# A helical minibinder against an AbiEii/AbiGii family toxin

A phenylalanine on one of the target's helices marked the middle of this site, with a hydrophobic stretch to one side and arginine-bearing loops nearby. The target was a Mycobacteriaceae nucleotidyl transferase of the AbiEii/AbiGii toxin family, and the binder was a 77-residue design with two helices and a basic N-terminal loop.

Target sequence: MEQLPGFLGEVAAVVLPALETLDIALAGGNGLRAHGVTTRPSNDLDTYSASFETAIYEQAGQLVLDAARAAGWNAELEIASDWFRGITIWRPGTNPERDSVGIDIGQEYRTRSAQRMARGGLVMDLDDISAGKCRALCDRREAHDFADVACLLTHPGWNLDRLYANAKTAVPKLSPA

Starting binder: RRRLRKRLGEDEREFLEDMRENAEEYKEEMVEAGLAFYELFGDLVGGEDYEEYEEYIREQAEEYMAELAAELEEENR

Computed backbone of the complex, before any changes:
Amino acid sequence: MEQLPGFLGEVAAVVLPALETLDIALAGGNGLRAHGVTTRPSNDLDTYSASFETAIYEQAGQLVLDAARAAGWNAELEIASDWFRGITIWRPGTNPERDSVGIDIGQEYRTRSAQRMARGGLVMDLDDISAGKCRALCDRREAHDFADVACLLTHPGWNLDRLYANAKTAVPKLSPA
Amino acid sequence: RRRLRKRLGEDEREFLEDMRENAEEYKEEMVEAGLAFYELFGDLVGGEDYEEYEEYIREQAEEYMAELAAELEEENR
Repeated sequence: MEQLPGFLGEVAAVVLPALETLDIALAGGNGLRAHGVTTRPSNDLDTYSASFETAIYEQAGQLVLDAARAAGWNAELEIASDWFRGITIWRPGTNPERDSVGIDIGQEYRTRSAQRMARGGLVMDLDDISAGKCRALCDRREAHDFADVACLLTHPGWNLDRLYANAKTAVPKLSPA
Repeated sequence: RRRLRKRLGEDEREFLEDMRENAEEYKEEMVEAGLAFYELFGDLVGGEDYEEYEEYIREQAEEYMAELAAELEEENR
């Protein structure tokens, strides 16, 4: 499991262990990076719970704010909804519009247990991350999602059949025709 | 959308430089991945025909590669 660099890595080493108590795990582009699939830069930690309990997202948001502030950083809750929290974290004296790390806490299905990272915290199993990428491509179709899928398809042991199987069994939107 | 970090690690810089130097190959890989996805999941996404979807992917790939090239140029200043 590969480490994340720089301030992103420092933030991850603090907030991901805090979120581990709620079984919330890293996925998205930096989850792919943790699995050694890509080295594409990203300032966003995309984390997910499998739960539909709204209280978990409230608790998760507070855990991140508290952990970041205890580490000496500024942290601001930017977005809150029933199953989502978006938080911006930055060093005091820097500009958060340019020099920040974002952490998003959302909801995603899982078929496998998350894996522990070397510096603490959880990362989703690669099969489950791939299913989440398929969901993203169906919903928002952003350029980096296409790039991540292209990268994944060249990763040892990966192909379109595996990607489709993961998406079909893991994401209800894709399962029912 | 948050900006990329100004202090890139060696692997991140190598990735961005490879993408800039090989931009056409990366764009075609993105298009190939998107079209393969459309063939498998197109019934679930609906609405667009193949040609419209390909045009959209190419536009997104161009925009993405241009953004990454600009970020690398800013870092190299």

All structures, and all gains, losses or ties in binding, were computed rather than measured.

## The N-terminal loop

The first design carried Lys6Arg, at a loop position where lysine had made no steady contact with the target. With it in place, predicted binding was much stronger than for the starting binder, and this became the running best. Arg6 lay against target Leu8 and hydrogen-bonded to the backbone of Ser42, while binder Leu4 and Arg5 also gained contacts. The longer reach and extra donors of arginine probably helped seat the loop, despite the like charge of target Arg33 nearby.

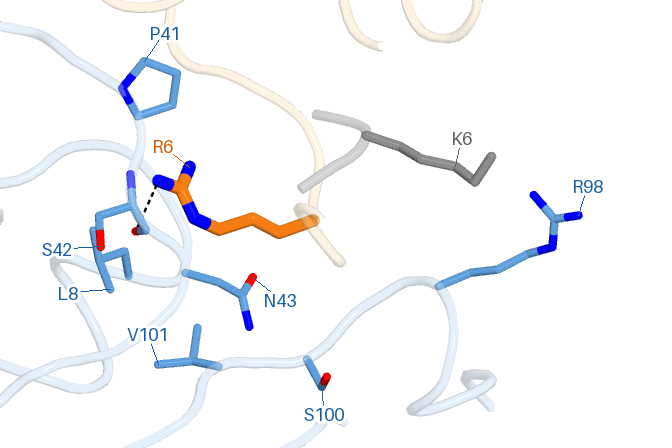
Lys6Arg near target Leu8, Ser42 and Asn43, with the old binder laid onto the new pose; the old side chain is gray, the new one orange and target residues blue. These views use one predicted model apiece and draw its polar contacts as dashes; the text counts only contacts that most of the models share.

## Around target Phe146 and Pro41

Next came Arg2Tyr/Tyr56Arg. Binder Arg2 had no steady partner by then, whereas Tyr56, in the second helix, touched target Phe146 and hydrogen-bonded to the Arg141 backbone. The pair left the predicted hold on the target far looser than that of the running best. No reliable pose emerged. An arginine at 56 might have been repelled by target Arg140 and Arg141, but the two edits could not be separated.

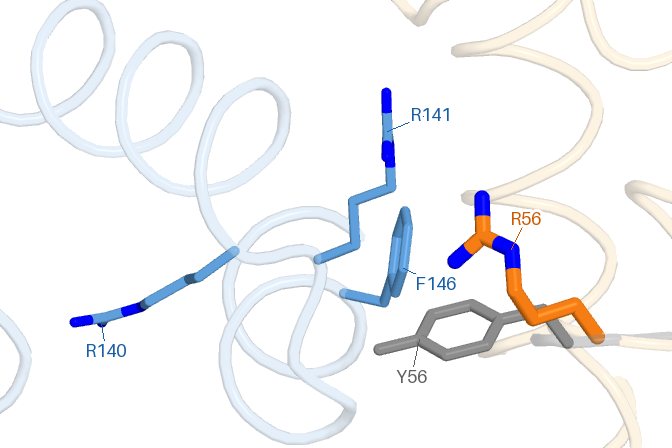
Tyr56Arg beside target Arg140, Arg141 and Phe146.

Glu48Val/Tyr56Phe changed the same tyrosine along with a loop glutamate that formed a salt bridge to target Arg141. Together they lowered predicted affinity sharply. Phe56 still lay against Phe146 and touched Arg141, but its backbone hydrogen bond was gone, and Val48 found no partner. Either lost polar interaction could have mattered beside such a basic loop.

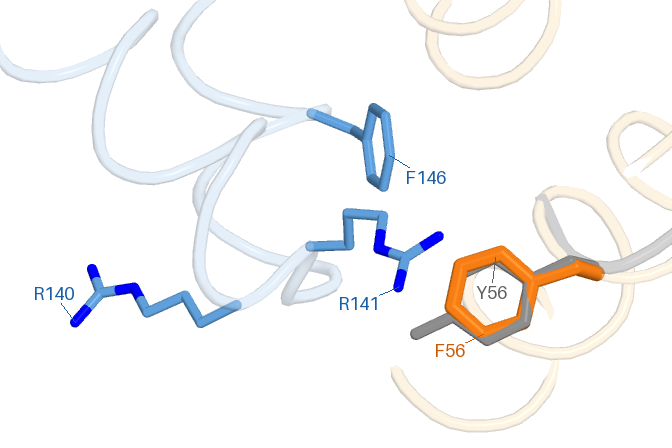
Tyr56Phe with target Arg140, Arg141 and Phe146.

Leu16Phe/Gly42Leu enlarged two residues of the first helix: Leu16, which rested on target Pro41, and Gly42, which had no steady contact. The effect was a large drop in modelled binding. The binder could not be placed with confidence, so crowding at Pro41 and a disturbed helix end around 42 both remained guesses.

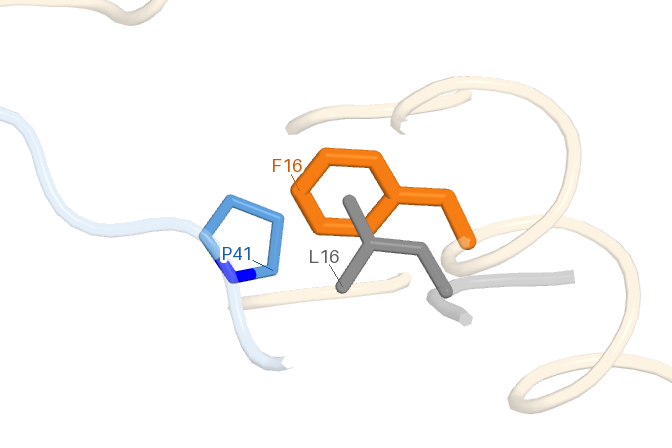
Leu16Phe next to target Pro41.

Phe15Tyr/Leu40Val also altered the first helix. Phe15 had lain along target Thr39, Arg40 and Pro41, and Leu40 against Leu160 and Tyr164. Against the running best, the predicted advantage went to the variant by a wide margin, and both edits were carried forward with Arg6. Each new residue kept the old partners. Val40 added a backbone-to-backbone hydrogen bond with target Ala177, binder Val45 gained one from its backbone to Arg140, and Gln60 and Tyr64 reached target Phe146 and Arg40, respectively. The smaller valine may have let the helix settle, or the tyrosine hydroxyl may have suited its polar surroundings; neither was tested alone.

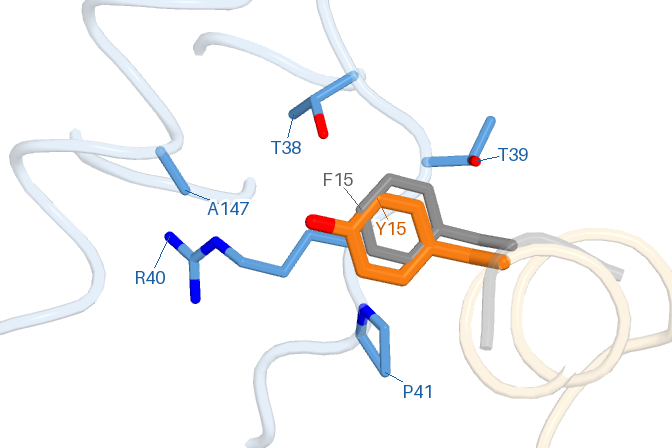
Phe15Tyr alongside target Thr38, Thr39, Arg40 and Pro41.

Tyr53Trp enlarged a ring in the second helix that leaned on target Phe146. It was predicted to be highly detrimental relative to the new running best. Trp53 kept Phe146 and added Arg141, but the pose shifted, and binder Arg5 and Arg6 lost contacts at the far end. The indole probably could not fit without moving the whole binder.

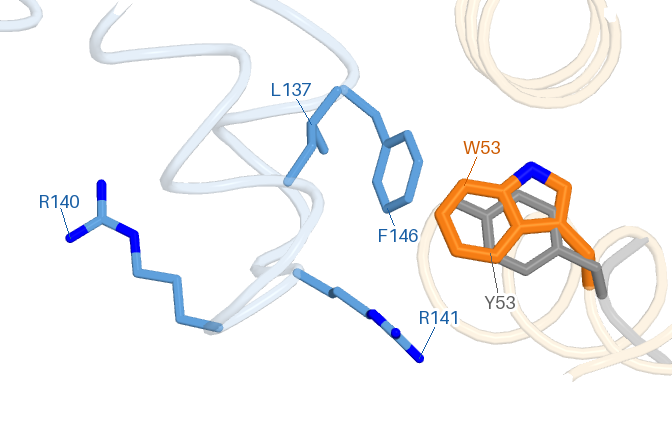
Tyr53Trp among target Leu137, Arg140, Arg141 and Phe146.

## The loops and their neighbors

Arg2Glu reversed the charge of a binder residue with no steady target contact. With it in place, predicted binding was weaker than for the running best. Glu2 was equally unengaged, although far away binder Val45, Glu48 and Tyr56 released target Arg140, the latter two turning to Arg141. The local contacts did not explain the loss.

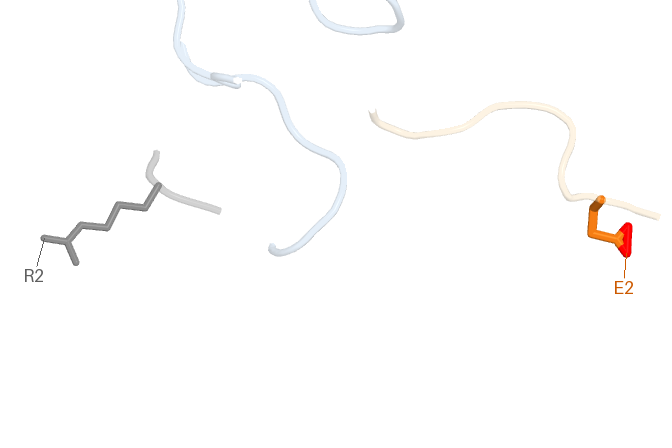
Arg2Glu, with the old binder laid onto the new pose and no target residue close enough to draw.

Val45Leu lengthened a residue in the loop between the helices, where valine touched target Cys138 and its backbone hydrogen-bonded to Arg140. This left the modelled hold looser than the running best's. Leu45 kept Cys138 but lost the hydrogen bond, and Glu48 and Tyr56 again traded Arg140 for Arg141. The compact valine may have held the loop in a better position.

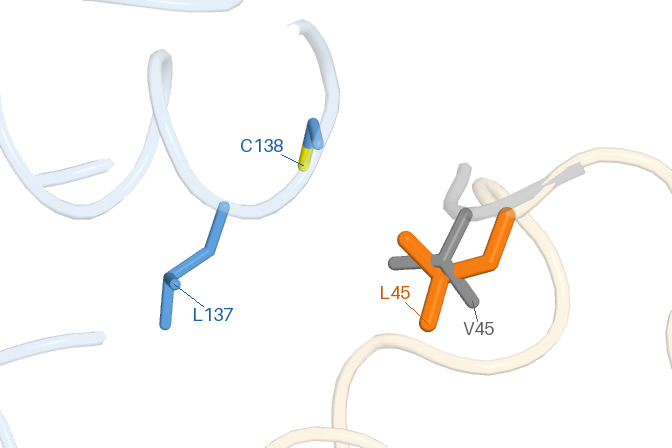
Val45Leu against target Leu137 and Cys138.

Arg6Ile replaced the arginine that contacted target Leu8 and the Ser42 backbone. It lowered expected affinity greatly. Ile6 touched only Asn43, and binder Asp11 lost its salt bridge to target Arg33. Removing the like charge near Arg33 thus brought no net benefit. Since lysine had also fared worse here, the position seemed to need arginine's reach and hydrogen bonding, beyond either charge or hydrophobic bulk.

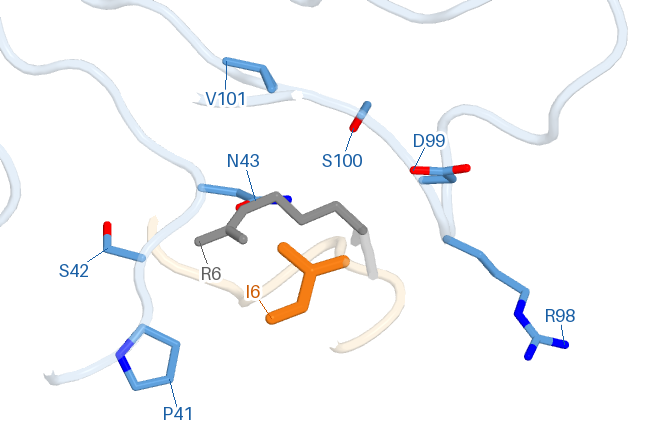
Arg6Ile near target Ser42, Asn43, Arg98 and Ser100.

Tyr56His put a smaller ring where tyrosine now lay against target Arg140 and Phe146. The edit reduced predicted binding. His56 kept Phe146 and hydrogen-bonded to the Arg141 backbone, but it left Arg140, as did binder Val45 and Glu48. Tyrosine may have been better at combining a broad aromatic face with a polar tip, which would also fit the earlier paired designs with arginine and phenylalanine.

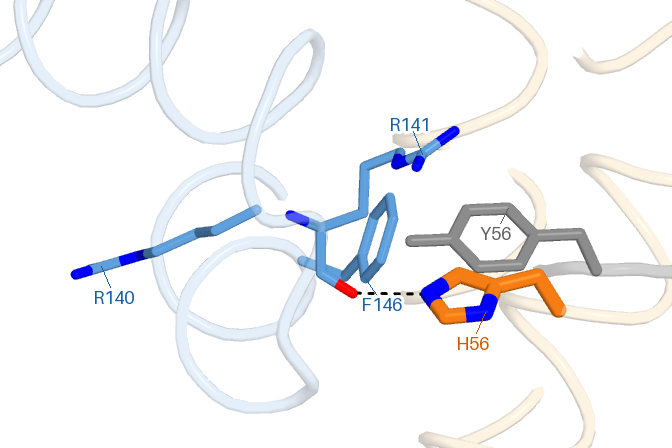
Tyr56His beside target Arg140, Arg141 and Phe146.

Arg2Glu/Asp11Ala combined the charge reversal at the unengaged position 2 with removal of an aspartate that paired with target Arg33 and touched Thr39. The predicted advantage lay heavily with the running best. Ala11 kept only Thr39, the pose shifted, and binder Arg5 and Arg6 lost contacts. The penalty exceeded that of Arg2Glu alone, suggesting that the salt bridge helped secure this end of the interface.

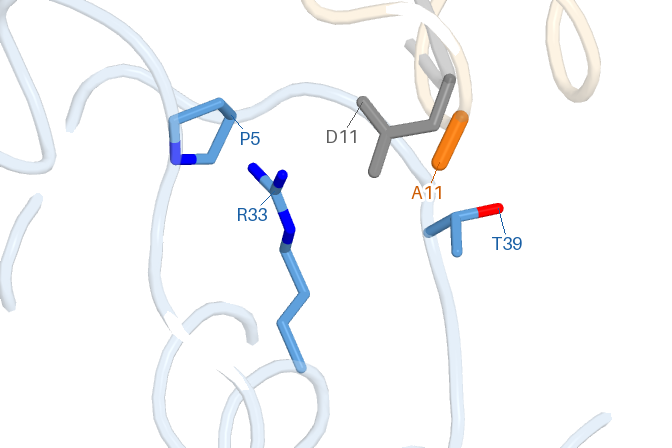
Asp11Ala with target Pro5, Arg33 and Thr39.

## The helical face

Leu44Ala/Gln60Lys changed a residue in each helix. Leu44 had touched target Leu174, and Gln60 both Ala143 and Phe146. The pair was expected to be very detrimental relative to the running best. Ala44 still reached Leu174 and added Cys138, Lys60 lost Phe146, and the N-terminal loop shed contacts. Less hydrophobic bulk at 44 or a new positive charge near the target's arginines could each have contributed.

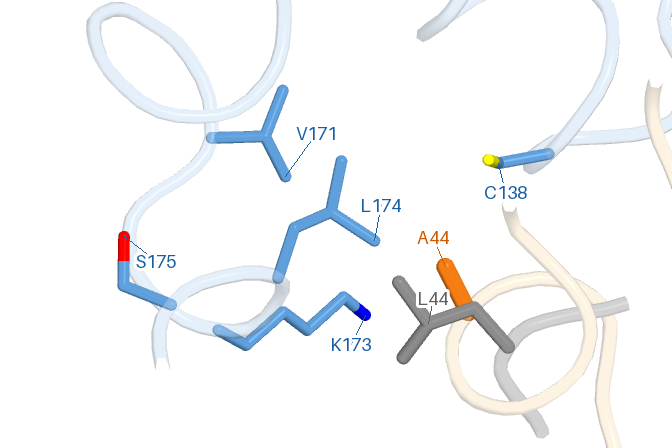
Leu44Ala near target Cys138, Val171 and Leu174.

Phe37His changed the binder ring that sat against target Cys134, Leu137 and Cys138. With histidine in place, predicted binding was far weaker than for the running best. The model settled on no trustworthy pose. A polar imidazole probably paid a desolvation cost in this nonpolar patch, with little chance of hydrogen bonds to repay it.

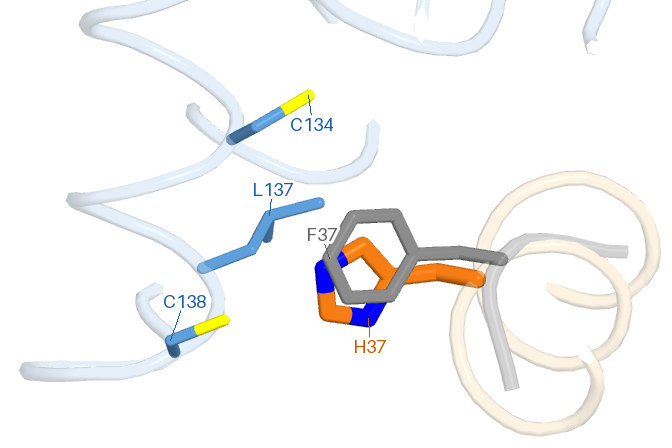
Phe37His facing target Cys134, Leu137 and Cys138.

In Arg20Val/Phe41Met, binder Arg20 had no steady partner, while Phe41 contacted target Tyr164, Ala167 and Leu174. These edits left the computed hold looser than the running best's. Val20 made no contact either, Met41 lost Leu174, and the N-terminal loop rearranged. A flexible methionine may have filled the space less well than a ring, though valine's poor helix propensity at 20 could also have counted.

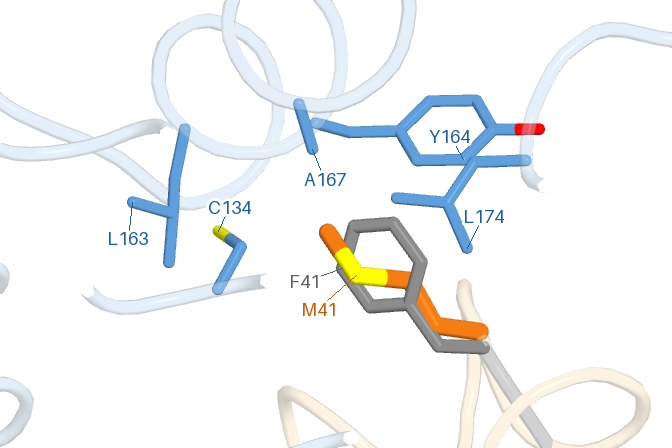
Phe41Met among target Cys134, Tyr164, Ala167 and Leu174.

Ala36Gln/Val45Leu enlarged the alanine facing target Leu160, together with the valine that engaged Cys138 and Arg140. Predicted affinity fell steeply. Gln36 only grazed Leu153 and Leu160, while Leu45 touched Cys138 and Arg141 but again lost the Arg140 hydrogen bond. This was worse than Val45Leu alone, so a long polar side chain at 36 was probably a poor match for the target's leucines.

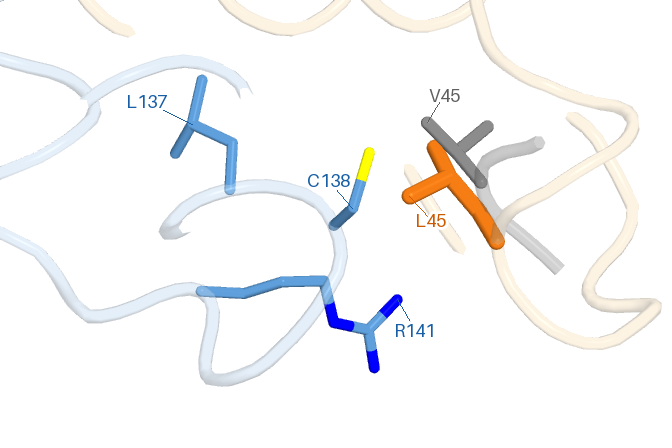
Val45Leu near target Leu137, Cys138 and Arg141.

Ile57Trp placed an indole where the binder's isoleucine had rested on target Phe146. It reduced modelled binding substantially. Trp57 spread across Arg141, Glu142, Ala143 and Phe146, but binder Met30 lost Phe146 and Arg5 lost Glu97 and Ser100. As at 53, extra bulk seemed to buy local contact at the expense of the wider fit.

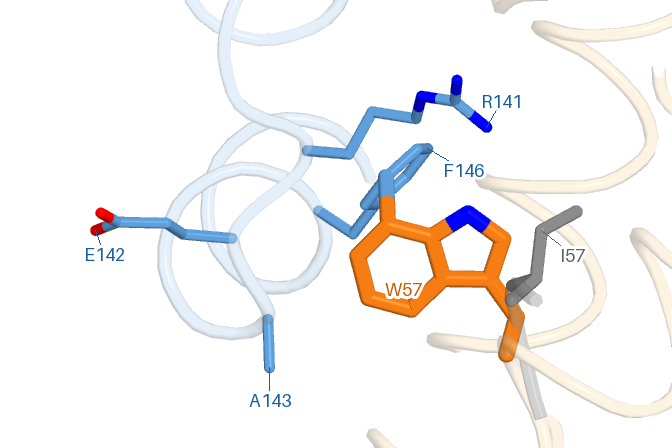
Ile57Trp against target Arg141, Glu142, Ala143 and Phe146.

## What this target wants from a binder

The best design overall carried Lys6Arg/Phe15Tyr/Leu40Val. It had a confidently modelled interface and was predicted to bind far better than the starting binder.

Final binder: RRRLRRRLGEDEREYLEDMRENAEEYKEEMVEAGLAFYEVFGDLVGGEDYEEYEEYIREQAEEYMAELAAELEEENR

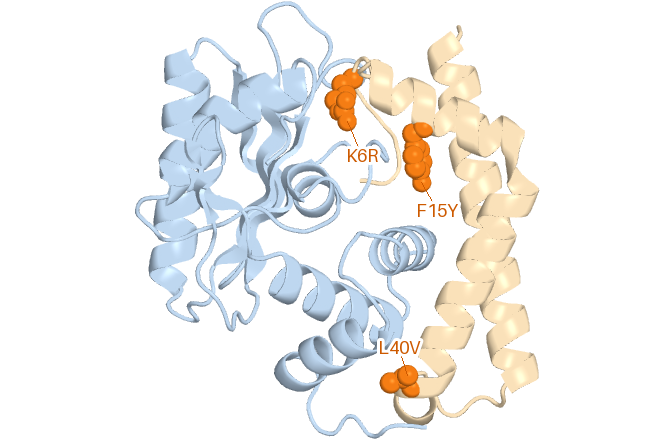
The whole final complex, with the target pale blue, the binder pale orange and the side chains that differ from the start shown as orange spheres.

At the N-terminal end, the predictions favored arginine at binder position 6, reaching target Leu8 and the Ser42 backbone, and an acid at 11, which joined Glu12 in pairing with Arg33. Tyr15 and Leu16 covered the target loop around Pro41. Tyr15 and Val40 were favored as a pair, with their separate contributions unknown.

Along the first helix, the models favored nonpolar side chains matched to the available room: Phe37 against target Cys134, Leu137 and Cys138, and a small Ala36 against Leu160. Phe41 and Leu44 completed that face, though both were changed only alongside other edits. In the connecting loop, Val45 was preferred to leucine, and Glu48 supplied an acid for the target's arginines. Around target Phe146, the predictions favored Tyr53, Tyr56 and Ile57, with Met30 and Gln60 also in contact.

They argued against tryptophan at 53 or 57, polar replacements at 36 or 37, and an acid at 2, even though that position made no steady contact. Above all, they favored side chains that let the N-terminal loop and the helices sit on the target together, since added contact in one place often came with losses in another.